Researcher: The surface this nanobody covers is a patch of helices and neighbouring strands on an EthD domain-containing protein from Verruconis gallopava.

The target sequence: MTVTVTVLYPPGKFDLDYYLNKHIPLVAKVWGPKGMKDWRVVKNGPGPDGADAPYQIACVITFDSAESLQAALTDPGSKEVFEDPKNYTDEVSRKAIFLAGETVASG

The starting nanobody: QVQLQESGGGLVQPGGSLRLSCAASGDTSYILLMGWYRQSPGKQRELVATIILNGFTSHVYSVKGRFTISRENAKNAWYLQMNSLKPEDTGVYYCHARVAFSEDSWGQGTQVTVSS

Structure prediction before any mutation:
Amino acid sequence: MTVTVTVLYPPGKFDLDYYLNKHIPLVAKVWGPKGMKDWRVVKNGPGPDGADAPYQIACVITFDSAESLQAALTDPGSKEVFEDPKNYTDEVSRKAIFLAGETVASG
Amino acid sequence: QVQLQESGGGLVQPGGSLRLSCAASGDTSYILLMGWYRQSPGKQRELVATIILNGFTSHVYSVKGRFTISRENAKNAWYLQMNSLKPEDTGVYYCHARVAFSEDSWGQGTQVTVSS
């Protein structure tokens, strides 16, 4: 059963060009060999009332199994992945939400 | 930032048991992987067991069936139950946390000595 990691970044400084051109390639390099299947980055716009989205950026990463996720999180190279956010976010965005889940359905 | 403190080490006879505890403080909501490593004299630090945020555990072969990692989320703590201890289990045991958006955290280590 596939598992997902979802990262939700609150409003604040976010260098999307760095994220897409540096951070995501780093993630793919480290976690690709560890069973990462795909990723998706979503940029959220303001809501109907014009207020900022509670999370401006979401990244969803799919792993082929819980074992793959554990191997990825254990890998020494993941240290660099988790230290890289200082290069694209500020302290507010570093209060991002990190979620692990299972894909229960898709269409 | 996450700070880790180990406890529960000591001197035990072969065949005995110890339970190591790791208490985490600070911004513990971002801990993704919790683990135990050990370092025997003259050897490199080696992985012993891990548990990740979805509850999946892994143990290295040399301790499988004898050691069990577990966690208590309400206390921000994880444990290593060590049974059937052998002299080769002697070493300094370190708790470890992989923290999202931050560098890893390590405890200062707790000595486990297995000898008659």

Modeller: All structures and binding effects here are computed, not measured. Numbering is sequential along each chain, rather than by an antibody scheme. Each variant mutates the parent, the best binder design so far, and is compared with it.

Researcher: What does L33P+F101G do?

Modeller: It is predicted to weaken binding. In the parent, CDR1's L33 rests on target L73 and T74, while CDR3's F101 lies against target P85, A96 and F98. The variant cannot be placed reliably, perhaps because it gives up both hydrophobic contacts.

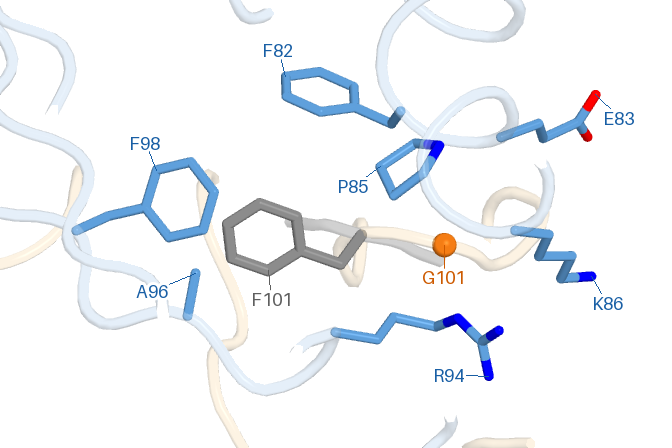
F101G near target F82, P85, A96 and F98, with the old side chain gray, the new orange and target residues blue. These views use one predicted model apiece and draw its polar contacts as dashes; only those that persist from model to model count as bonds in the text.

Researcher: How about L32K+I51R?

Modeller: That is computed to be unfavorable. CDR1's L32 touches target F82 and F98; lysine keeps F98 and hydrogen bonds to the target's A96 backbone. Binder R51 finds no lasting partner. The binder shifts, losing its L33 contacts and its T50 hydrogen bond to target Q70.

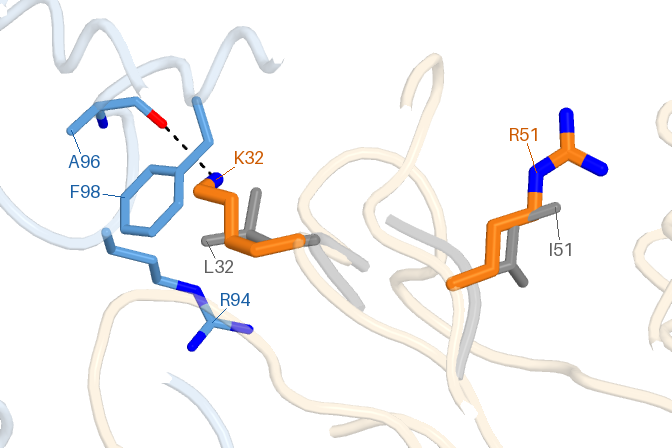
L32K+I51R near target R94, A96 and F98, with the old binder overlaid on the new pose.

Researcher: And E103S?

Modeller: It is predicted to be tolerated, with no real change. In CDR3, serine replaces a like-charge encounter with target E83 by a hydrogen bond. That sounds helpful, yet the parent stays.

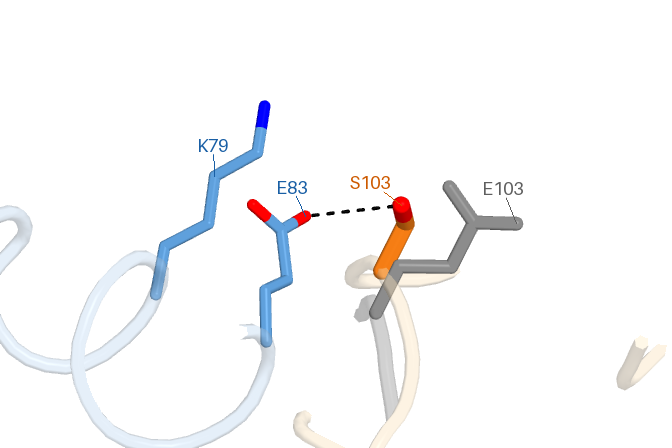
E103S beside target K79 and E83.

Researcher: What about I52V+R98S?

Modeller: This variant is expected to be a weaker binder. CDR2's I52 nestles against target L69, Q70 and L73, and CDR3's R98 hydrogen bonds to the backbone of target L73 and D75. Both shorter replacements only graze the surface.

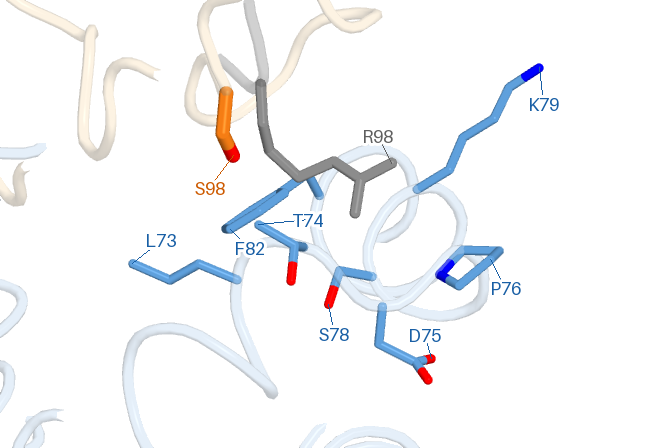
R98S near target L73, D75, S78 and F82.

Researcher: How does F101L+S102R fare?

Modeller: It comes out behind in the prediction, with no dependable pose. Binder S102 only brushes target F82 and E83, so losing the well-packed F101 ring is the likelier cause, though a misfitting arginine could contribute.

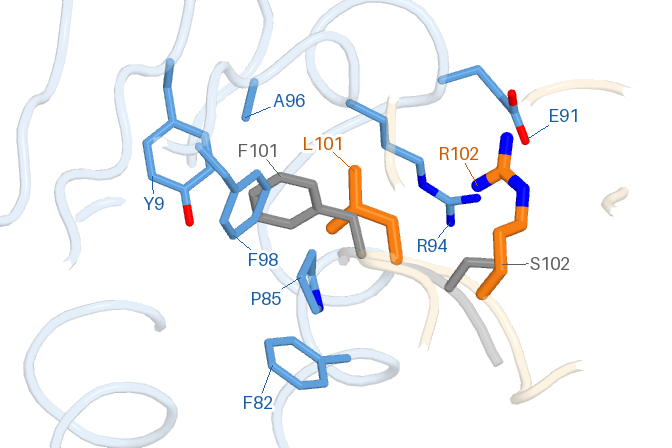
F101L+S102R near target F82, P85, A96 and F98.

Researcher: And M34I+S58K?

Modeller: This pair is predicted to strengthen binding and becomes the parent. Binder position 34 has no steady target contact either way. In CDR2, S58 hardly reaches target Q70, whereas lysine lies against it and forms a salt bridge with target E67. That plausibly explains the gain, although neither mutation appears alone.

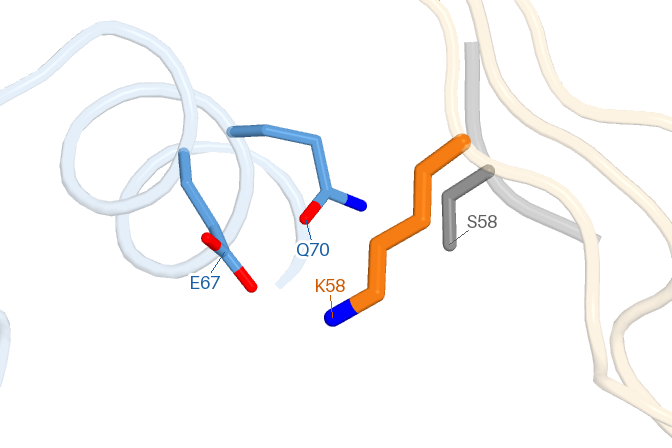
S58K beside target E67 and Q70.

Researcher: What does L33I do?

Modeller: It is predicted to be very damaging. Isoleucine still touches target L73 and T74, but binder L32 loses L73, and binder F56 leaves target E67 and Q70. Branching closer to the backbone may disturb how the neighbouring loops sit.

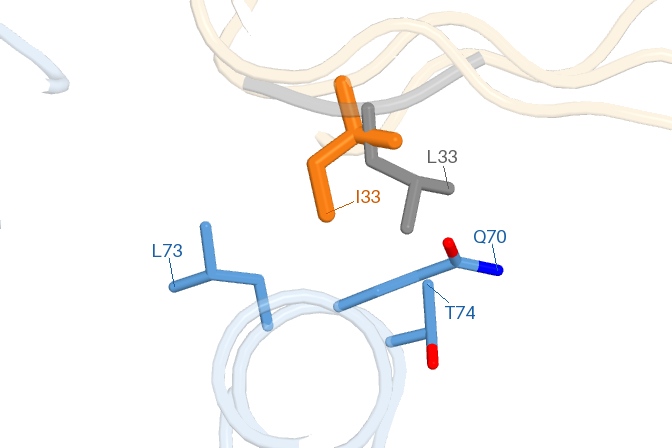
L33I beside target Q70, L73 and T74.

Researcher: What about L32A+F101L?

Modeller: Expect a much weaker binder from the prediction, which finds no convincing placement. The parent's L32 covers target L73, F82 and F98, and its F101 now also reaches target Y9. Shrinking both probably leaves this hydrophobic patch underfilled.

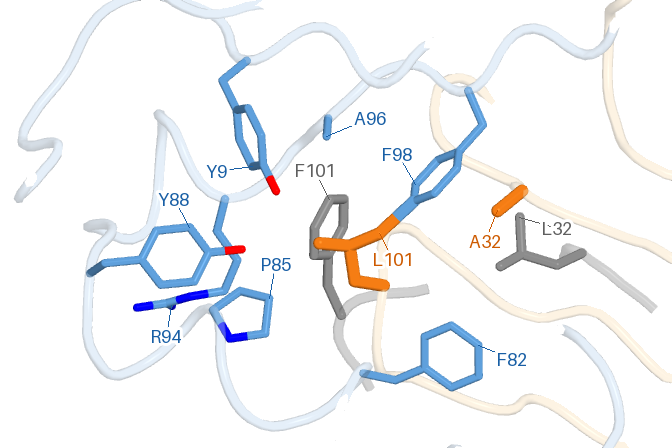
L32A+F101L near target Y9, F82, P85 and F98.

Researcher: And R98M+F101M?

Modeller: It is computed to be strongly unfavorable. Binder M98 touches target L73 and F82 but lacks arginine's hydrogen bonds. Binder M101 reaches target P85 and R94, giving up Y9, A96, F98 and the backbone bond to F82. A flexible chain seems a poor substitute for the flat ring.

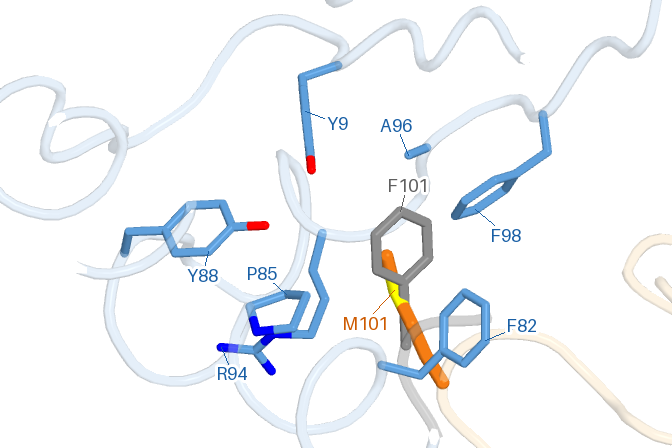
F101M near target Y9, P85, R94 and F98.

Researcher: How does A100G+F101L compare?

Modeller: It falls far behind in the prediction, and its position on the target is uncertain. Binder A100 loses the methyl group that touches target F98, and glycine may loosen CDR3. Every variant with F101L fares poorly, but each carries a second mutation.

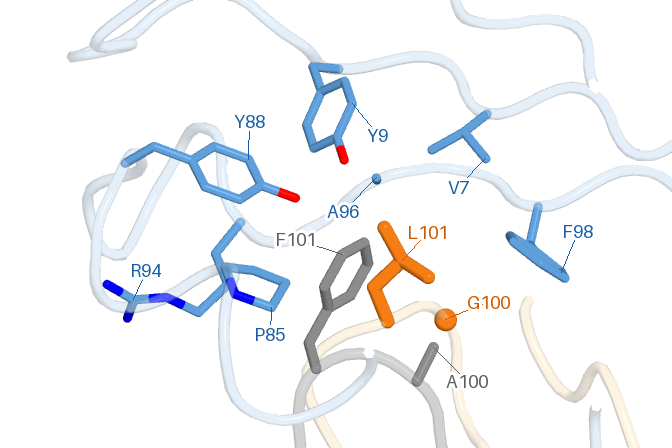
A100G+F101L near target Y9, P85, A96 and F98.

Researcher: What does R98V do alone?

Modeller: It is predicted to be tolerated, about level with the parent, which stays. Valine gives up the backbone hydrogen bonds but packs against target L73 and F82. Those bonds therefore look dispensable, hinting that the earlier pairs with R98S and R98M suffer for other reasons.

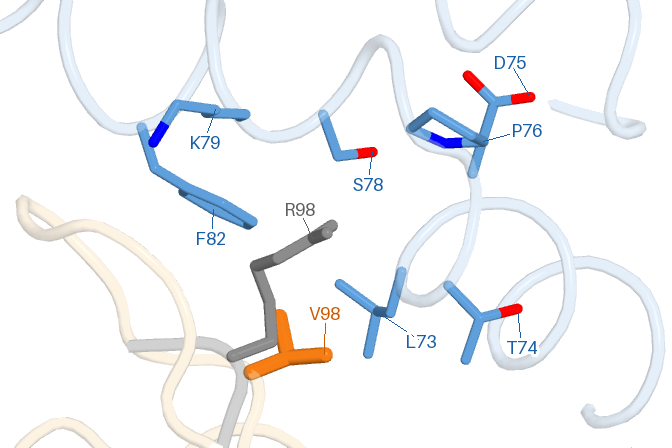
R98V near target L73, D75 and F82.

Researcher: And L53F?

Modeller: It is predicted to be advantageous and is carried forward. In CDR2, leucine touches target A100; phenylalanine keeps that contact and also reaches target L73. The larger ring appears to fill hydrophobic space between strand and helix. Binder A100 also gains target F82.

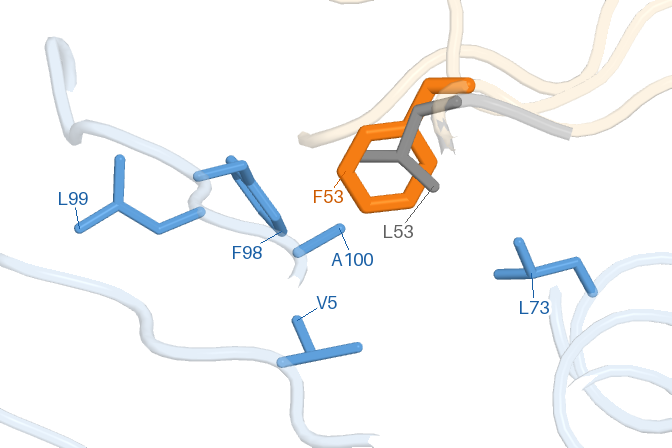
L53F near target L73, F98 and A100.

Researcher: What about L33A+I52Y?

Modeller: This is expected to be a far weaker binder. Alanine scarcely reaches target T74. Tyrosine hydrogen bonds to T74 but abandons target L69 and L73, and binder T50 loses its bond to target Q70. The new polar contact apparently cannot repay those losses.

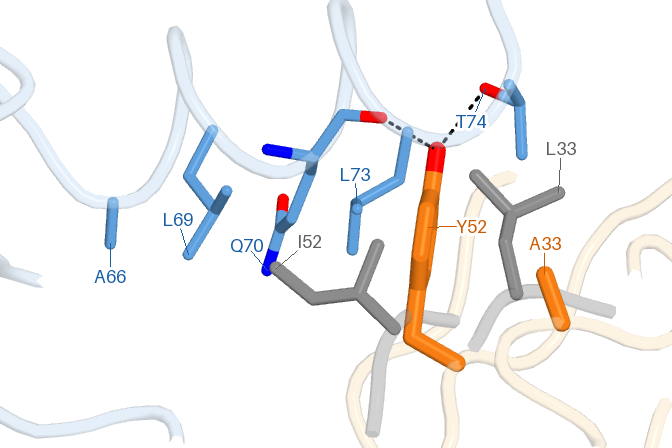
L33A+I52Y near target L69, Q70, L73 and T74.

Researcher: How does F56M+S102E fare?

Modeller: It is predicted to weaken binding. Methionine keeps the CDR2 contacts with target A66, E67 and Q70, and glutamate keeps serine's backbone bond to target F82. The visible losses lie elsewhere, including binder K58's salt bridge and binder L32's contact with target L73. The local contacts do not explain them.

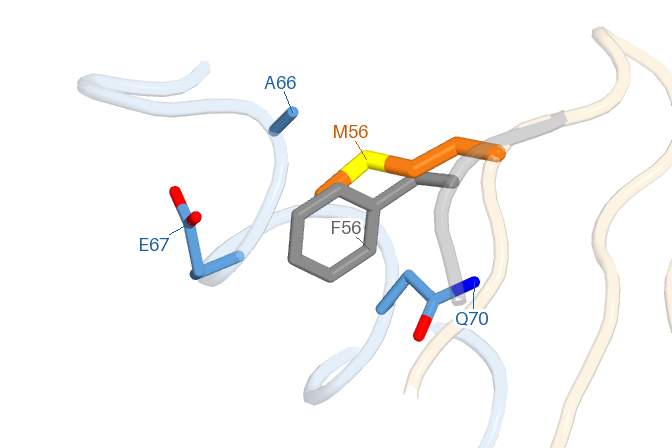
F56M beside target A66, E67 and Q70.

Researcher: And L33F+N54G?

Modeller: That pair is computed to be highly unfavorable. Phenylalanine still meets target L73 and T74, and binder position 54 makes little contact before or after. As with L33I, binder L32 loses target L73 and binder F56 leaves target E67 and Q70, suggesting that position 33 needs leucine's particular shape.

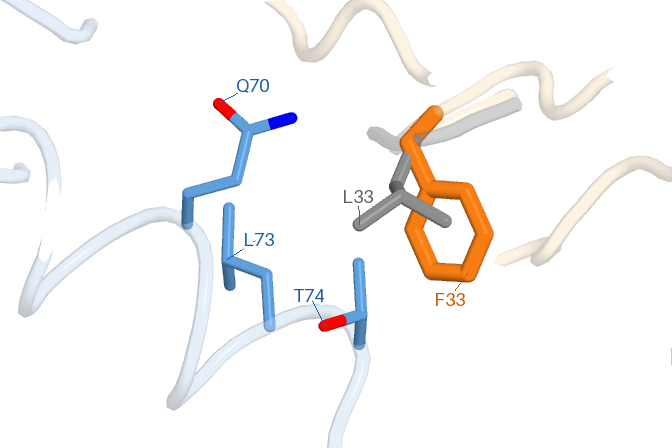
L33F beside target Q70, L73 and T74.

Researcher: What does T50I+F53K do?

Modeller: The prediction puts it far behind. Isoleucine touches target Q70 and T74 but cannot make threonine's side-chain hydrogen bond to Q70. Lysine holds neither of the ring's partners, target L73 and A100, probably because a charge suits that nonpolar spot poorly.

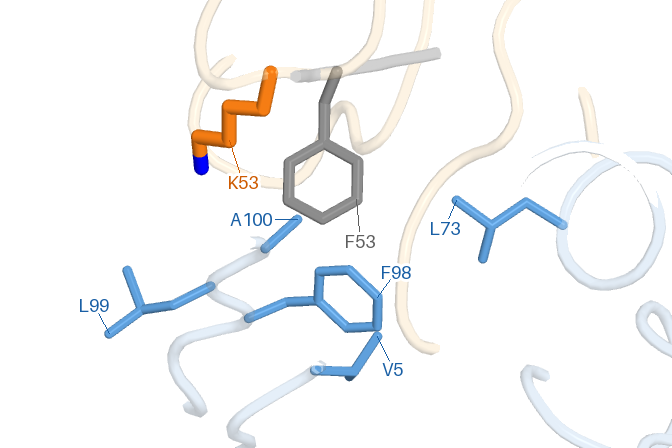
F53K near target L73, F98 and A100.

Researcher: How about I52T+R98Y?

Modeller: It is predicted to weaken binding greatly. The smaller, polar threonine retains target Q70 but loses L69 and L73. Tyrosine lies on target L73, T74 and F82 and bonds to the T74 backbone. Since R98V is tolerated, I suspect I52T, though tyrosine's bulk may also matter.

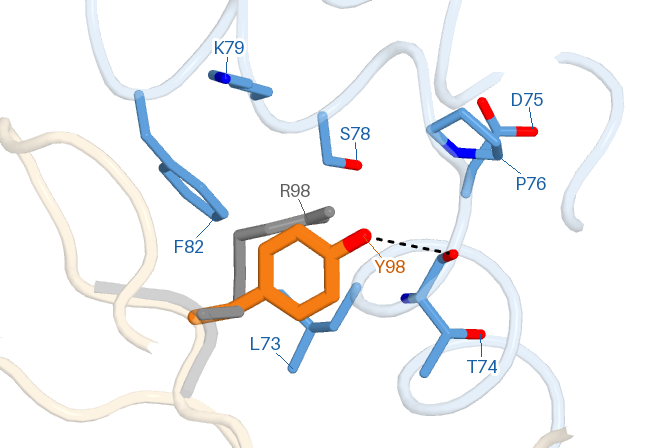
R98Y near target L73, T74 and F82.

Researcher: And N54I+F56N?

Modeller: It comes out ahead in the prediction and becomes the parent. Isoleucine settles on target A66, which asparagine only skims. Binder N56 trades the ring's packing for a backbone hydrogen bond to target Q70. Binder K58 loses its salt bridge, but binder D27 gains one with target K95, and binder Y30 and T50 add hydrogen bonds. The benefit may come from this wider resettling, and neither mutation can take sole credit.

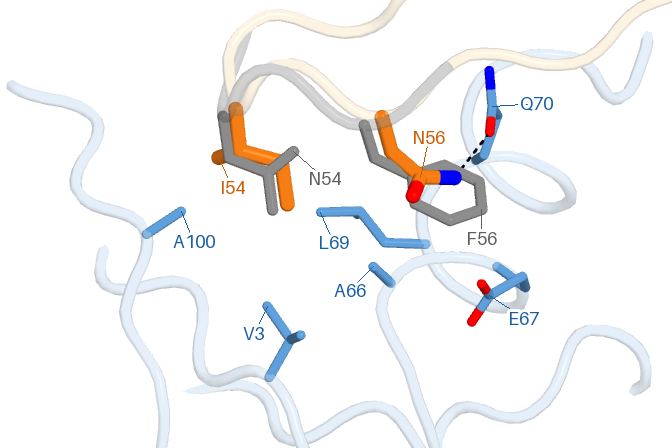
N54I+F56N near target A66, E67 and Q70.

Researcher: What about L32Y+T50G?

Modeller: It is predicted to be severely damaging. Tyrosine keeps target F98 but loses L73 and F82, while glycine loses both hydrogen bonds to target Q70. The binder shifts, and its D27 and Y30 release target K95. Extra bulk at one anchor and removal of another could each contribute.

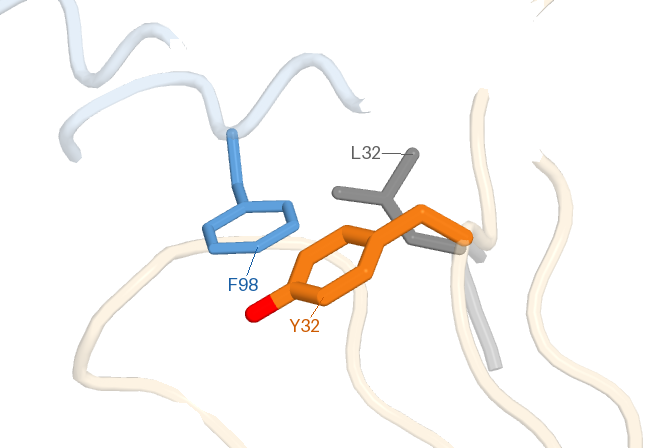
L32Y near target F98, with the old binder overlaid on the new pose.

Researcher: Which design is best overall?

Modeller: The one carrying M34I+L53F+N54I+F56N+S58K. It is expected to be a much stronger binder than the start, and its interface is modelled with confidence.

Its sequence: QVQLQESGGGLVQPGGSLRLSCAASGDTSYILLIGWYRQSPGKQRELVATIIFIGNTKHVYSVKGRFTISRENAKNAWYLQMNSLKPEDTGVYYCHARVAFSEDSWGQGTQVTVSS

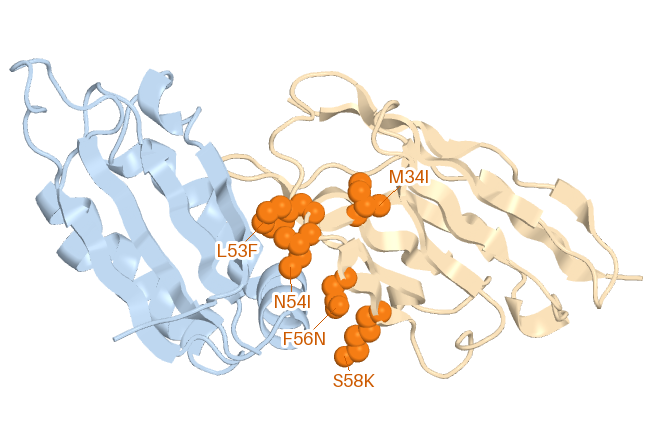
The final complex, target pale blue and binder pale orange, with side chains that differ from the start as orange spheres.

Researcher: So what does this target want from a binder?

Modeller: The predictions favor closely fitted hydrophobic side chains around target L73, F82 and F98: on the binder, leucines at 32 and 33, isoleucine at 52, and phenylalanines at 53 and 101. Single mutations support the choices at 33 and 53; the others rest on pairs.

Around that core, they favor binder T50 hydrogen bonding to target Q70, binder I54 together with N56 along the helix, and binder D27 and Y30 holding target K95. Binder K58 is retained, though its salt bridge is not. Binder position 98 accepts arginine or valine, and 103 glutamate or serine.

The changes to avoid, by these predictions, are shrinking the core side chains, putting charges among them, losing the F101 ring, and reshaping L33, even to isoleucine.